# Redesigning a nanobody against N-carbamoyl-L-amino acid hydrolase, trial by trial

Our target is N-carbamoyl-L-amino acid hydrolase from Gammaproteobacteria, and our binder is a nanobody.

Target sequence: MVEAINGARRLNCRFTGEAGHAGTVPMLHRKDALAAAAEWMVQVENLTRQRGGNLVATVGTLRCAPGAVNVIPGEVQLTLDIRARRMRR

Starting binder sequence: QVQLQESGGGLVQAGGSLRLSCAASGRDLEDYMIGWFRQAPGKEREFVAAIHLDINVSYDADSVKGRFAISRDNAKNTVYLQMNSLKPEDTAVYYCAALRIGIHPNSQPEYDYWGQGTQVTVSS

Predicted structure:
Amino acid sequence: MVEAINGARRLNCRFTGEAGHAGTVPMLHRKDALAAAAEWMVQVENLTRQRGGNLVATVGTLRCAPGAVNVIPGEVQLTLDIRARRMRR
Amino acid sequence: QVQLQESGGGLVQAGGSLRLSCAASGRDLEDYMIGWFRQAPGKEREFVAAIHLDINVSYDADSVKGRFAISRDNAKNTVYLQMNSLKPEDTAVYYCAALRIGIHPNSQPEYDYWGQGTQVTVSS
Repeated sequence: MVEAINGARRLNCRFTGEAGHAGTVPMLHRKDALAAAAEWMVQVENLTRQRGGNLVATVGTLRCAPGAVNVIPGEVQLTLDIRARRMRR
Repeated sequence: QVQLQESGGGLVQAGGSLRLSCAASGRDLEDYMIGWFRQAPGKEREFVAAIHLDINVSYDADSVKGRFAISRDNAKNTVYLQMNSLKPEDTAVYYCAALRIGIHPNSQPEYDYWGQGTQVTVSS
């Protein structure tokens, strides 16, 4: 029998923003995909802790594009693994 | 409060493509995430993909990565599932579902509204 909580669940998550020059786009007009992903990851951590019940969630990989130091990221791809922590029995 | 109607299912040969549509109506739709699930005969319903209606974040399952793409039409509150490189194991009833925004899009108990389903059959 497969338990819905007791198996690994893996999601490929894509955050889409708008790339732009880091020195010229005003903060209020930014669509920064990496900043959005970071905020989302903090929310995942907090809500998972609040949910309890042996639920664990992990962002194990992250890539951002274009990946240049002077460019606001326009896309982030990350993975989310959601599972119930295995219990000894 | 949210009504969902799937369309676009049918019979297709392996390697082919289909695009499913989920038309959403109701109030405060921007507060929801729309997901696609599928259920093959004798199997549990499984998550396929999901997309937010108000922000540019989408999710897909490993089993469909690179083959299926979820998108939306902001003007019509319609979510699409573009299915490419279809395989016989993709044969299932596909359901769309809506959930008030949360962080675990692949959990079926978290979705509040469900469509009636549309059959996709992939022949070899």

Nobody has made or tested any binder described here: the structures and the effects on binding are all computed predictions. Residues are numbered sequentially along each chain.

## Trial 1: S107Y + E110G

The starting design is our first incumbent. Both mutations sit in CDR3. The binder's Ser107 has no steady contact with the target, while its Glu110 forms a salt bridge with the target's Arg51.

What this pair does to predicted binding, relative to the incumbent, is reduce it. The starting design stays. Neither new residue is placed reliably, so we can't read new contacts. Glycine gives up the negative charge facing Arg51 and adds flexibility, which may contribute, but the pair hides each mutation's share.

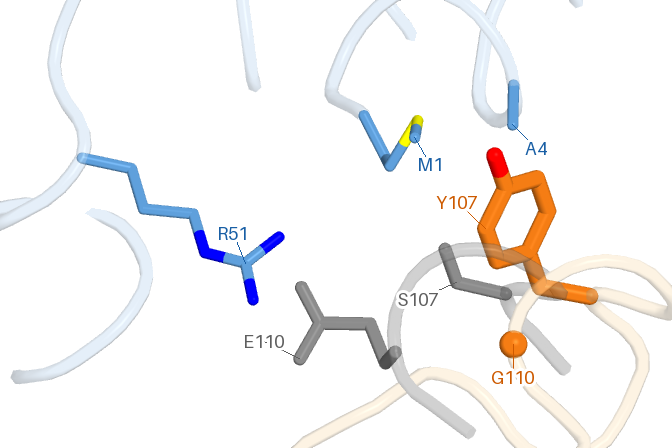
Close-up of S107Y and E110G with target residues Met1, Ala4 and Arg51; the old side chains are gray, the new ones orange and the target's residues blue. Here and below, any dashes link polar atoms that lie close in one sampled model; the text follows the consensus of the predictions, so the two can differ.

## Trial 2: N56D + I103V

Now one mutation in CDR2 and one in CDR3. Asn56 pairs backbone to backbone with the target's Thr16 and also packs against it. Ile103 rests on the target's Val44 and Leu47.

The predicted affinity flag points down, and a long way down. The incumbent is unchanged. The model offers no dependable position for either new side chain. Valine is smaller than isoleucine and may fill the Val44–Leu47 patch less well, while aspartate brings in a charge; we can't tell which matters more.

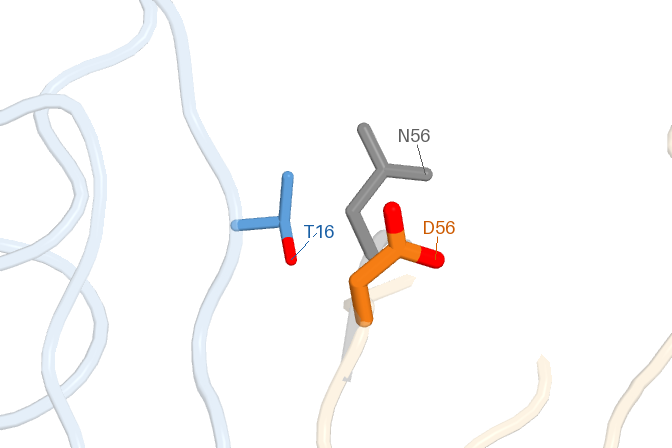
Close-up of N56D with target residue Thr16.

## Trial 3: S58N + I103L

Ser58, in CDR2, makes a backbone-to-backbone hydrogen bond with the target's Arg14. Ile103 is the CDR3 residue we have just met, lying on Val44 and Leu47.

Scoring places this pair level with the incumbent in predicted binding, so neither mutation is carried forward. Asn58 keeps the backbone pairing and adds a hydrogen bond to Arg14. Leu103 makes only slight contact, with Gln43 and Leu47. Perhaps the polar gain and the lost packing offset each other.

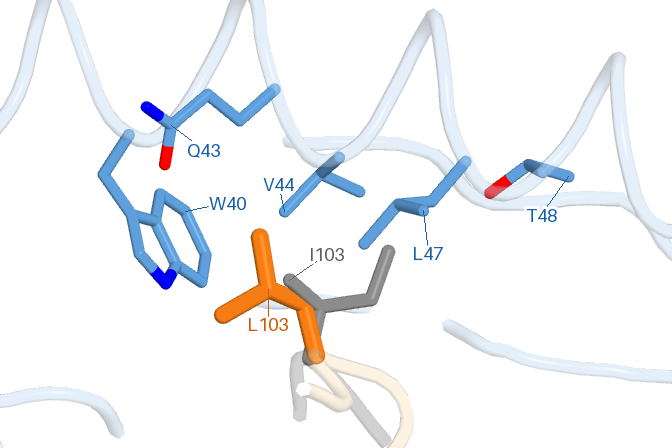
Close-up of I103L with target residues Trp40, Gln43, Val44, Leu47 and Thr48.

## Trial 4: V57W + N106K

Val57 in CDR2 packs on the target's Phe15. Asn106 in CDR3 lies against the target's Leu11.

In the predictions, this variant behaves as a badly compromised binder, and the incumbent holds its place. Neither replacement has a pose we can trust. Tryptophan is far bulkier than valine, and lysine puts a positive charge near an oily leucine. Either could hurt, and the trial doesn't separate them.

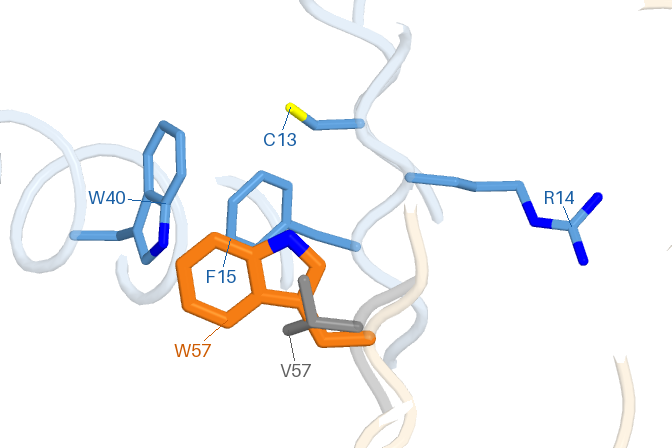
Close-up of V57W, laid onto the earlier design's pose, with target residues Cys13, Arg14, Phe15 and Trp40.

## Trial 5: S58A + Y59K

These CDR2 neighbors both touch the target. Ser58 has its backbone pairing with Arg14; Tyr59 packs on Cys13 and Trp40 and hydrogen-bonds to Trp40.

With both mutations in place, target binding is strongly diminished, according to the model. We return to the incumbent. The new contacts can't be resolved. Lysine has no aromatic ring to set against Trp40, a plausible part of the loss, though S58A may share the blame.

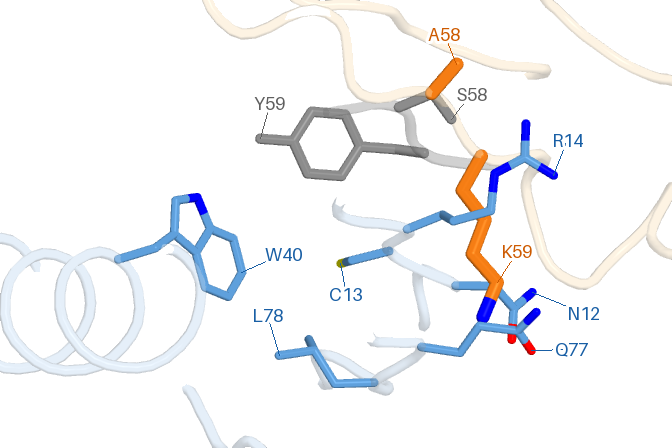
Close-up of Y59K and S58A, laid onto the earlier design's pose, with target residues Asn12, Cys13, Arg14, Trp40, Gln77 and Leu78.

## Trial 6: E110W

A single mutation this time, at the CDR3 glutamate that forms the salt bridge with the target's Arg51.

What E110W does to predicted binding, relative to the incumbent, is reduce it, and by a lot. Glu110 stays. Trp110 has no reliable placement. The swap replaces a negatively charged side chain with a large, neutral aromatic one, so lost charge and added bulk are both possible causes.

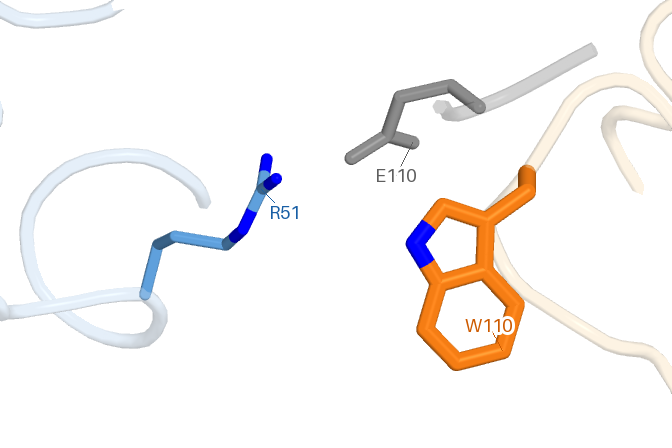
Close-up of E110W, laid onto the earlier design's pose, with target residue Arg51.

## Trial 7: L53M

Leu53 belongs to CDR2, but it has no steady contact with the target.

The affinity flag for L53M is down: the variant is predicted to bind worse than the incumbent, which we keep. Met53 isn't confidently positioned either. With no contact to compare, the interface doesn't explain this result. An indirect effect on the loop's shape is possible, but nothing here shows it.

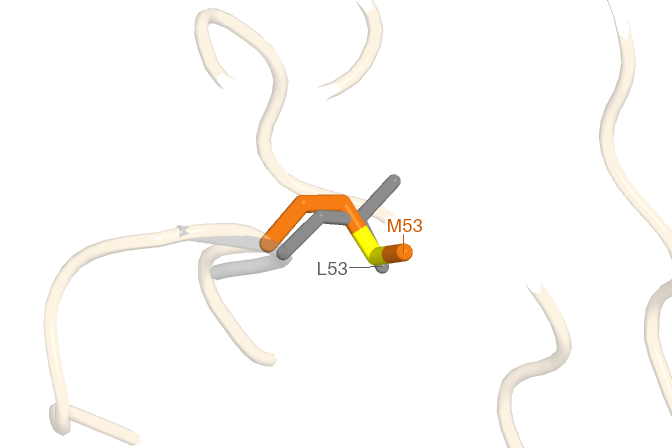
Close-up of L53M, with no target residue close enough to be drawn.

## Trial 8: Y59M + I103V

We return to two contact positions. Tyr59 packs on the target's Cys13 and Trp40, with a hydrogen bond to Trp40; Ile103 packs on Val44 and Leu47.

Scoring against the target places the pair below the incumbent in predicted binding, so both original residues remain. Neither new side chain settles into a clear pose. Methionine is oily but lacks tyrosine's ring and hydroxyl, which may weaken the Trp40 contact. The smaller valine could contribute too.

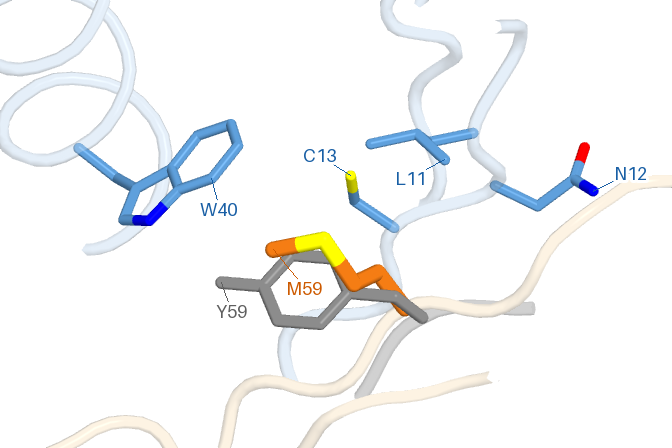
Close-up of Y59M with target residues Leu11, Asn12, Cys13 and Trp40.

## Trial 9: I103L + E110A

Both mutations are in CDR3. Ile103 covers Val44 and Leu47, and Glu110 has its salt bridge with Arg51.

The variant behaves, in the predictions, as a binder equivalent to the incumbent, and we carry neither mutation forward. The binder shifts in its predicted pose. Leu103 now grazes Arg51, and Ala110 has no steady contact. The shift may compensate for the lost salt bridge, but these contacts don't show how.

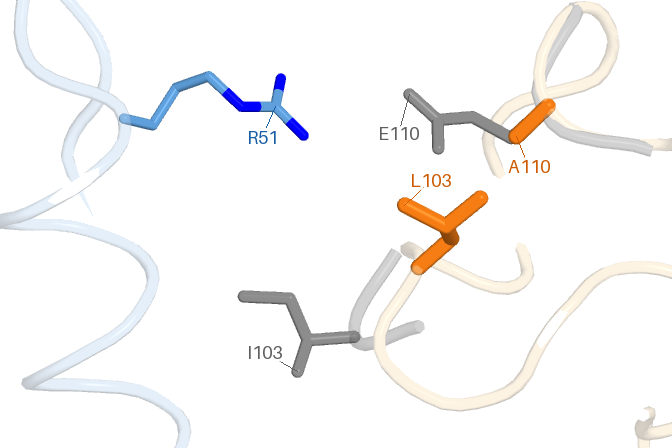
Close-up of I103L and E110A, with the old binder laid onto the new pose, and target residue Arg51.

## Trial 10: V57A + Y59H

Back in CDR2, Val57 packs on the target's Phe15, and Tyr59 holds its contacts with Cys13 and Trp40.

For this double mutant, predicted target binding is strongly diminished. The incumbent survives again. The new side chains have no trustworthy positions. Alanine offers less oily surface to Phe15, and histidine is smaller and more polar than tyrosine. Both changes could cost packing, and they can't be untangled here.

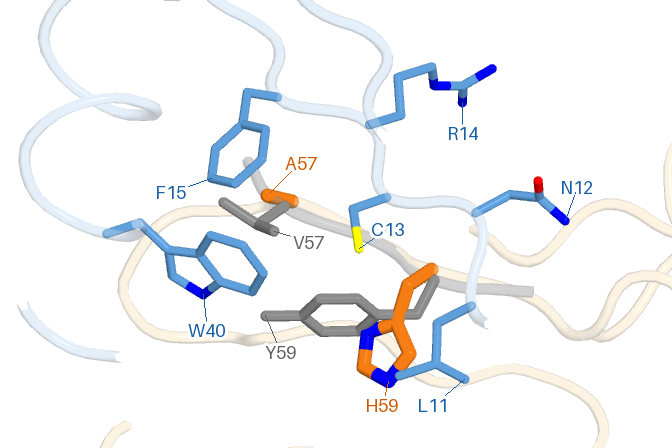
Close-up of Y59H and V57A, laid onto the earlier design's pose, with target residues Leu11, Asn12, Cys13, Arg14, Phe15 and Trp40.

## Trial 11: H104L

His104, in CDR3, packs on the target's Leu55 and Ile82.

What H104L does to predicted binding, relative to the incumbent, is improve it. Leu104 is carried forward in a new incumbent. It packs on Ile82, with the Leu55 contact no longer listed. So the gain doesn't come from more contacts; a likely reason is that leucine suits this oily surface better than the more polar histidine.

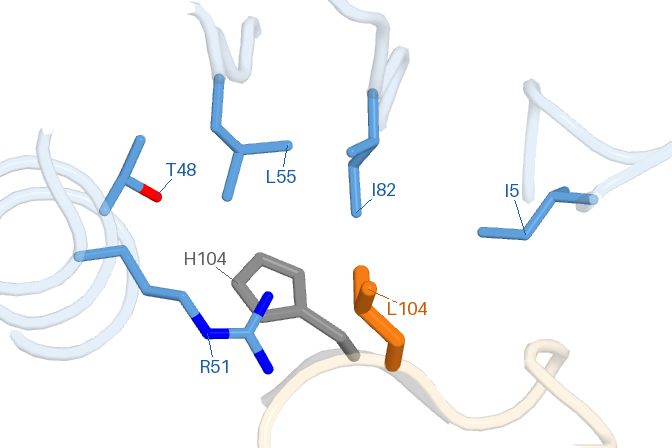
Close-up of H104L with target residues Ile5, Thr48, Arg51, Leu55 and Ile82.

## Trial 12: S107Y + P109E

S107Y returns, now on the Leu104 background and with a different partner. Neither Ser107 nor Pro109 has a steady target contact.

The predicted affinity flag is up, and both mutations join the incumbent. Tyr107 packs on the target's Met1 and Ile5; Glu109 only brushes Ala4. Leu104 moves its packing from Ile82 to Leu47. The tyrosine's large ring probably supplies useful new surface, though P109E could also help.

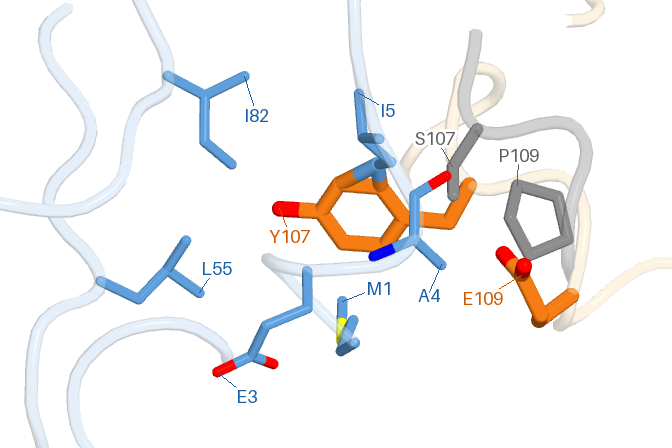
Close-up of S107Y and P109E with target residues Met1, Glu3, Ala4, Ile5, Leu55 and Ile82.

## Trial 13: V57I

Val57 in CDR2 still packs on the target's Phe15, and here it changes alone.

Scoring of V57I places it level with the incumbent in predicted binding, so valine stays. Ile57 keeps the Phe15 contact, while Tyr107 loses its packing on Ile5. Isoleucine is only slightly larger than valine and just as oily, which may be why so little changes.

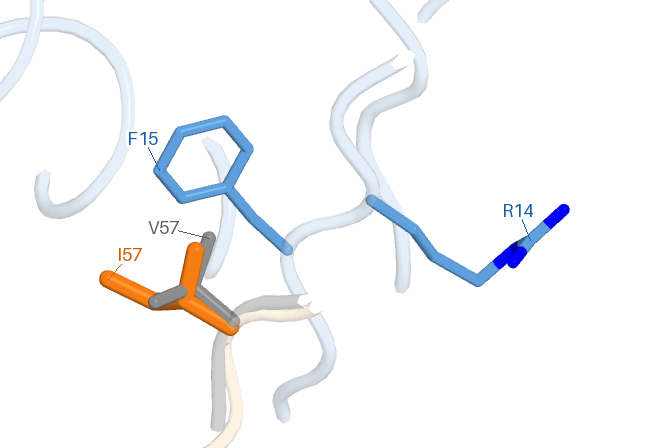
Close-up of V57I with target residues Arg14 and Phe15.

## Trial 14: I103L

I103L now gets a trial to itself. In the current incumbent, Ile103 packs on the target's Trp40 and Gln43.

The variant behaves as a compromised binder in the predictions, and Ile103 is retained. Leu103 reaches Val44, Leu47 and Thr48 instead. Asn106 and Tyr107 both gain packing on Arg9, but Leu104 loses Leu47. The two leucines may be competing for the same oily patch.

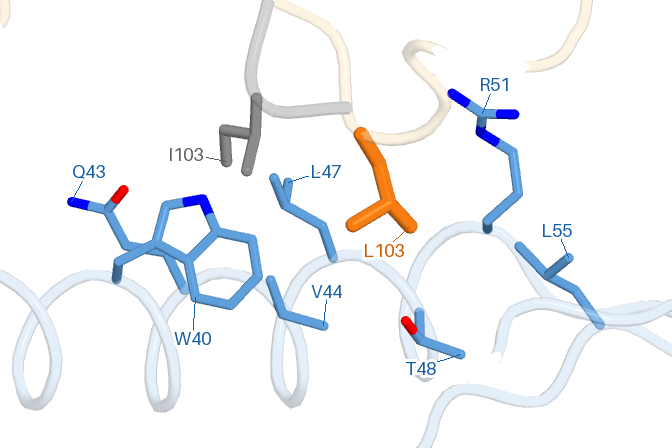
Close-up of I103L with target residues Trp40, Gln43, Val44, Leu47, Thr48, Arg51 and Leu55.

## Trial 15: S58E + I101E

Ser58 pairs through its backbone with the target's Arg14. Ile101, in CDR3, has no steady target contact.

With this pair, predicted target binding is enhanced, and both glutamates enter the new incumbent. Glu58 keeps the backbone pairing and adds a salt bridge with Arg14, a natural match of charges. Glu101 still touches nothing steadily. Elsewhere, Asp62 gains a salt bridge with Arg10, Tyr107 packs on Ile82, and Asn56 loses its packing on Thr16. I101E's share remains unknown.

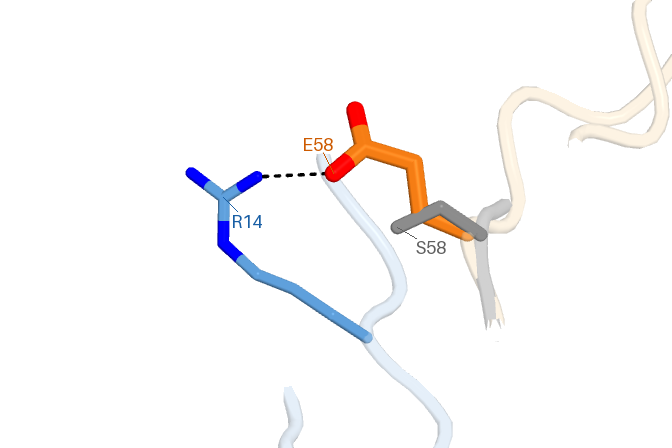
Close-up of S58E with target residue Arg14.

## Trial 16: V57D + E58A

Val57 packs on Phe15, and its neighbor Glu58 holds Arg14 through both the backbone pairing and the salt bridge.

What the pair does to predicted binding, relative to the incumbent, is reduce it severely. Val57 and Glu58 stay. No confident contacts emerge for the replacements. Aspartate sets a charge against oily Phe15, while alanine removes the charge facing Arg14; both are reasonable suspects.

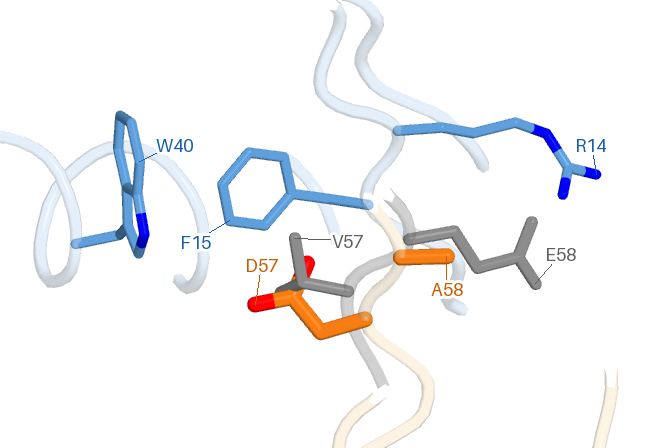
Close-up of V57D and E58A, laid onto the earlier design's pose, with target residues Arg14, Phe15 and Trp40.

## Trial 17: V57Y + I103R

Val57 is on Phe15 as before, and Ile103 packs on Trp40 and Gln43.

The predicted affinity flag is down, by a large margin, and the incumbent stands. The model can't place either new side chain with confidence. Tyrosine is much bulkier than valine, and arginine swaps an oily side chain for a charged one. Each is a poor likeness of what it replaces, but their effects come as one.

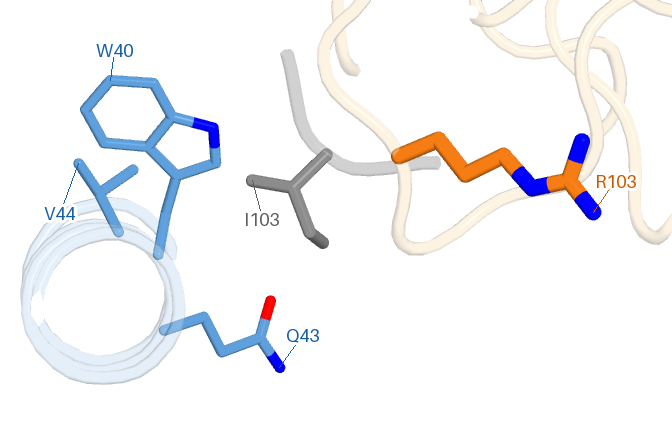
Close-up of I103R, laid onto the earlier design's pose, with target residues Trp40, Gln43 and Val44.

## Trial 18: I103L + Y111V

Ile103 again packs on Trp40 and Gln43. Tyr111, also in CDR3, has no steady target contact.

Scoring places this pair below the incumbent in predicted binding, so neither mutation is kept. Leu103 touches Trp40, Gln43, Val44 and Leu47; Asn56 regains Thr16, and Lys65 hydrogen-bonds to Asn12. Leu104, however, loses Leu47. Most of these changes look favorable, so the contacts don't explain the drop.

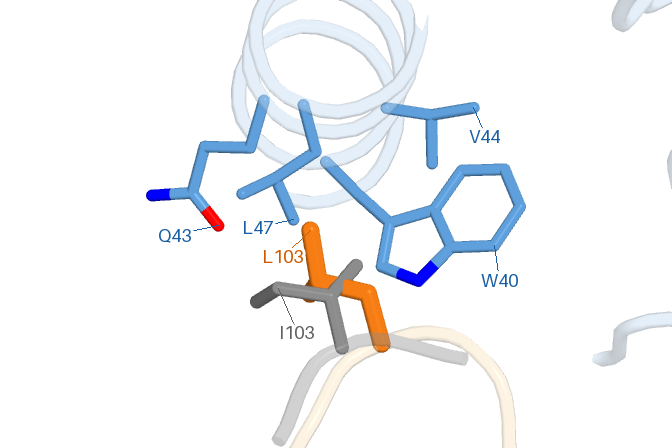
Close-up of I103L with target residues Trp40, Gln43, Val44 and Leu47.

## The final design

The best design is the incumbent from trial 15, carrying S58E + I101E + H104L + S107Y + P109E. It is predicted to bind far better than the starting design, with moderate confidence in its interface.

Final binder sequence: QVQLQESGGGLVQAGGSLRLSCAASGRDLEDYMIGWFRQAPGKEREFVAAIHLDINVEYDADSVKGRFAISRDNAKNTVYLQMNSLKPEDTAVYYCAALREGILPNYQEEYDYWGQGTQVTVSS

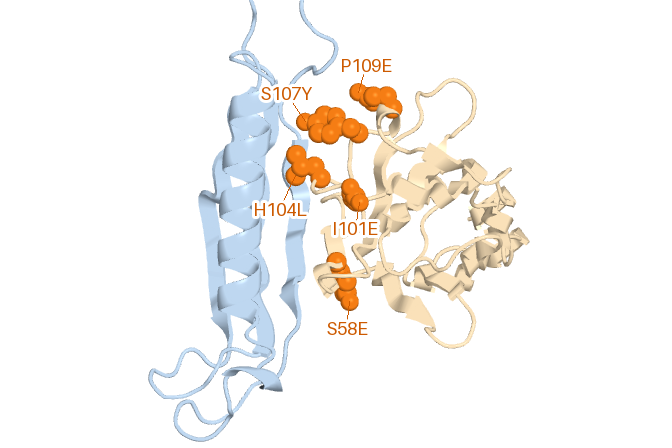
The whole final complex, with the target pale blue, the binder pale orange and the side chains that differ from the start shown as orange spheres.

## What this target wants from a binder

The predictions favor a CDR2 that pairs with the target's strand. Backbone pairing at positions 56, 58 and 60 meets Thr16, Arg14 and Asn12. Position 57 wants a compact, oily side chain against Phe15: valine and isoleucine score alike, while every variant with alanine, aspartate, tyrosine or tryptophan falls far behind, always alongside a second mutation. Tyrosine is the best choice seen at 59; lysine, methionine and histidine all accompany losses, again in pairs.

The target's arginines favor acidic partners. Glu58 faces Arg14 and Asp62 faces Arg10, though the gain at 58 arrived together with I101E. Glu110 faces Arg51, but that salt bridge may not be essential: alanine is tolerated there alongside I103L, in a shifted pose. Tryptophan at 110, tested alone, is clearly one to avoid.

In CDR3, the predictions favor oily and aromatic surface. Leu104 is the clearest gain, because it was tested alone. Tyr107 helps when paired with P109E, but not when paired with E110G. Ile103 is the safest choice at its position: leucine is neutral in two early pairs, yet worse when tested alone in the later design, and the variants with valine or arginine also lose. Finally, L53M is a reminder to be careful even with residues that never touch the target.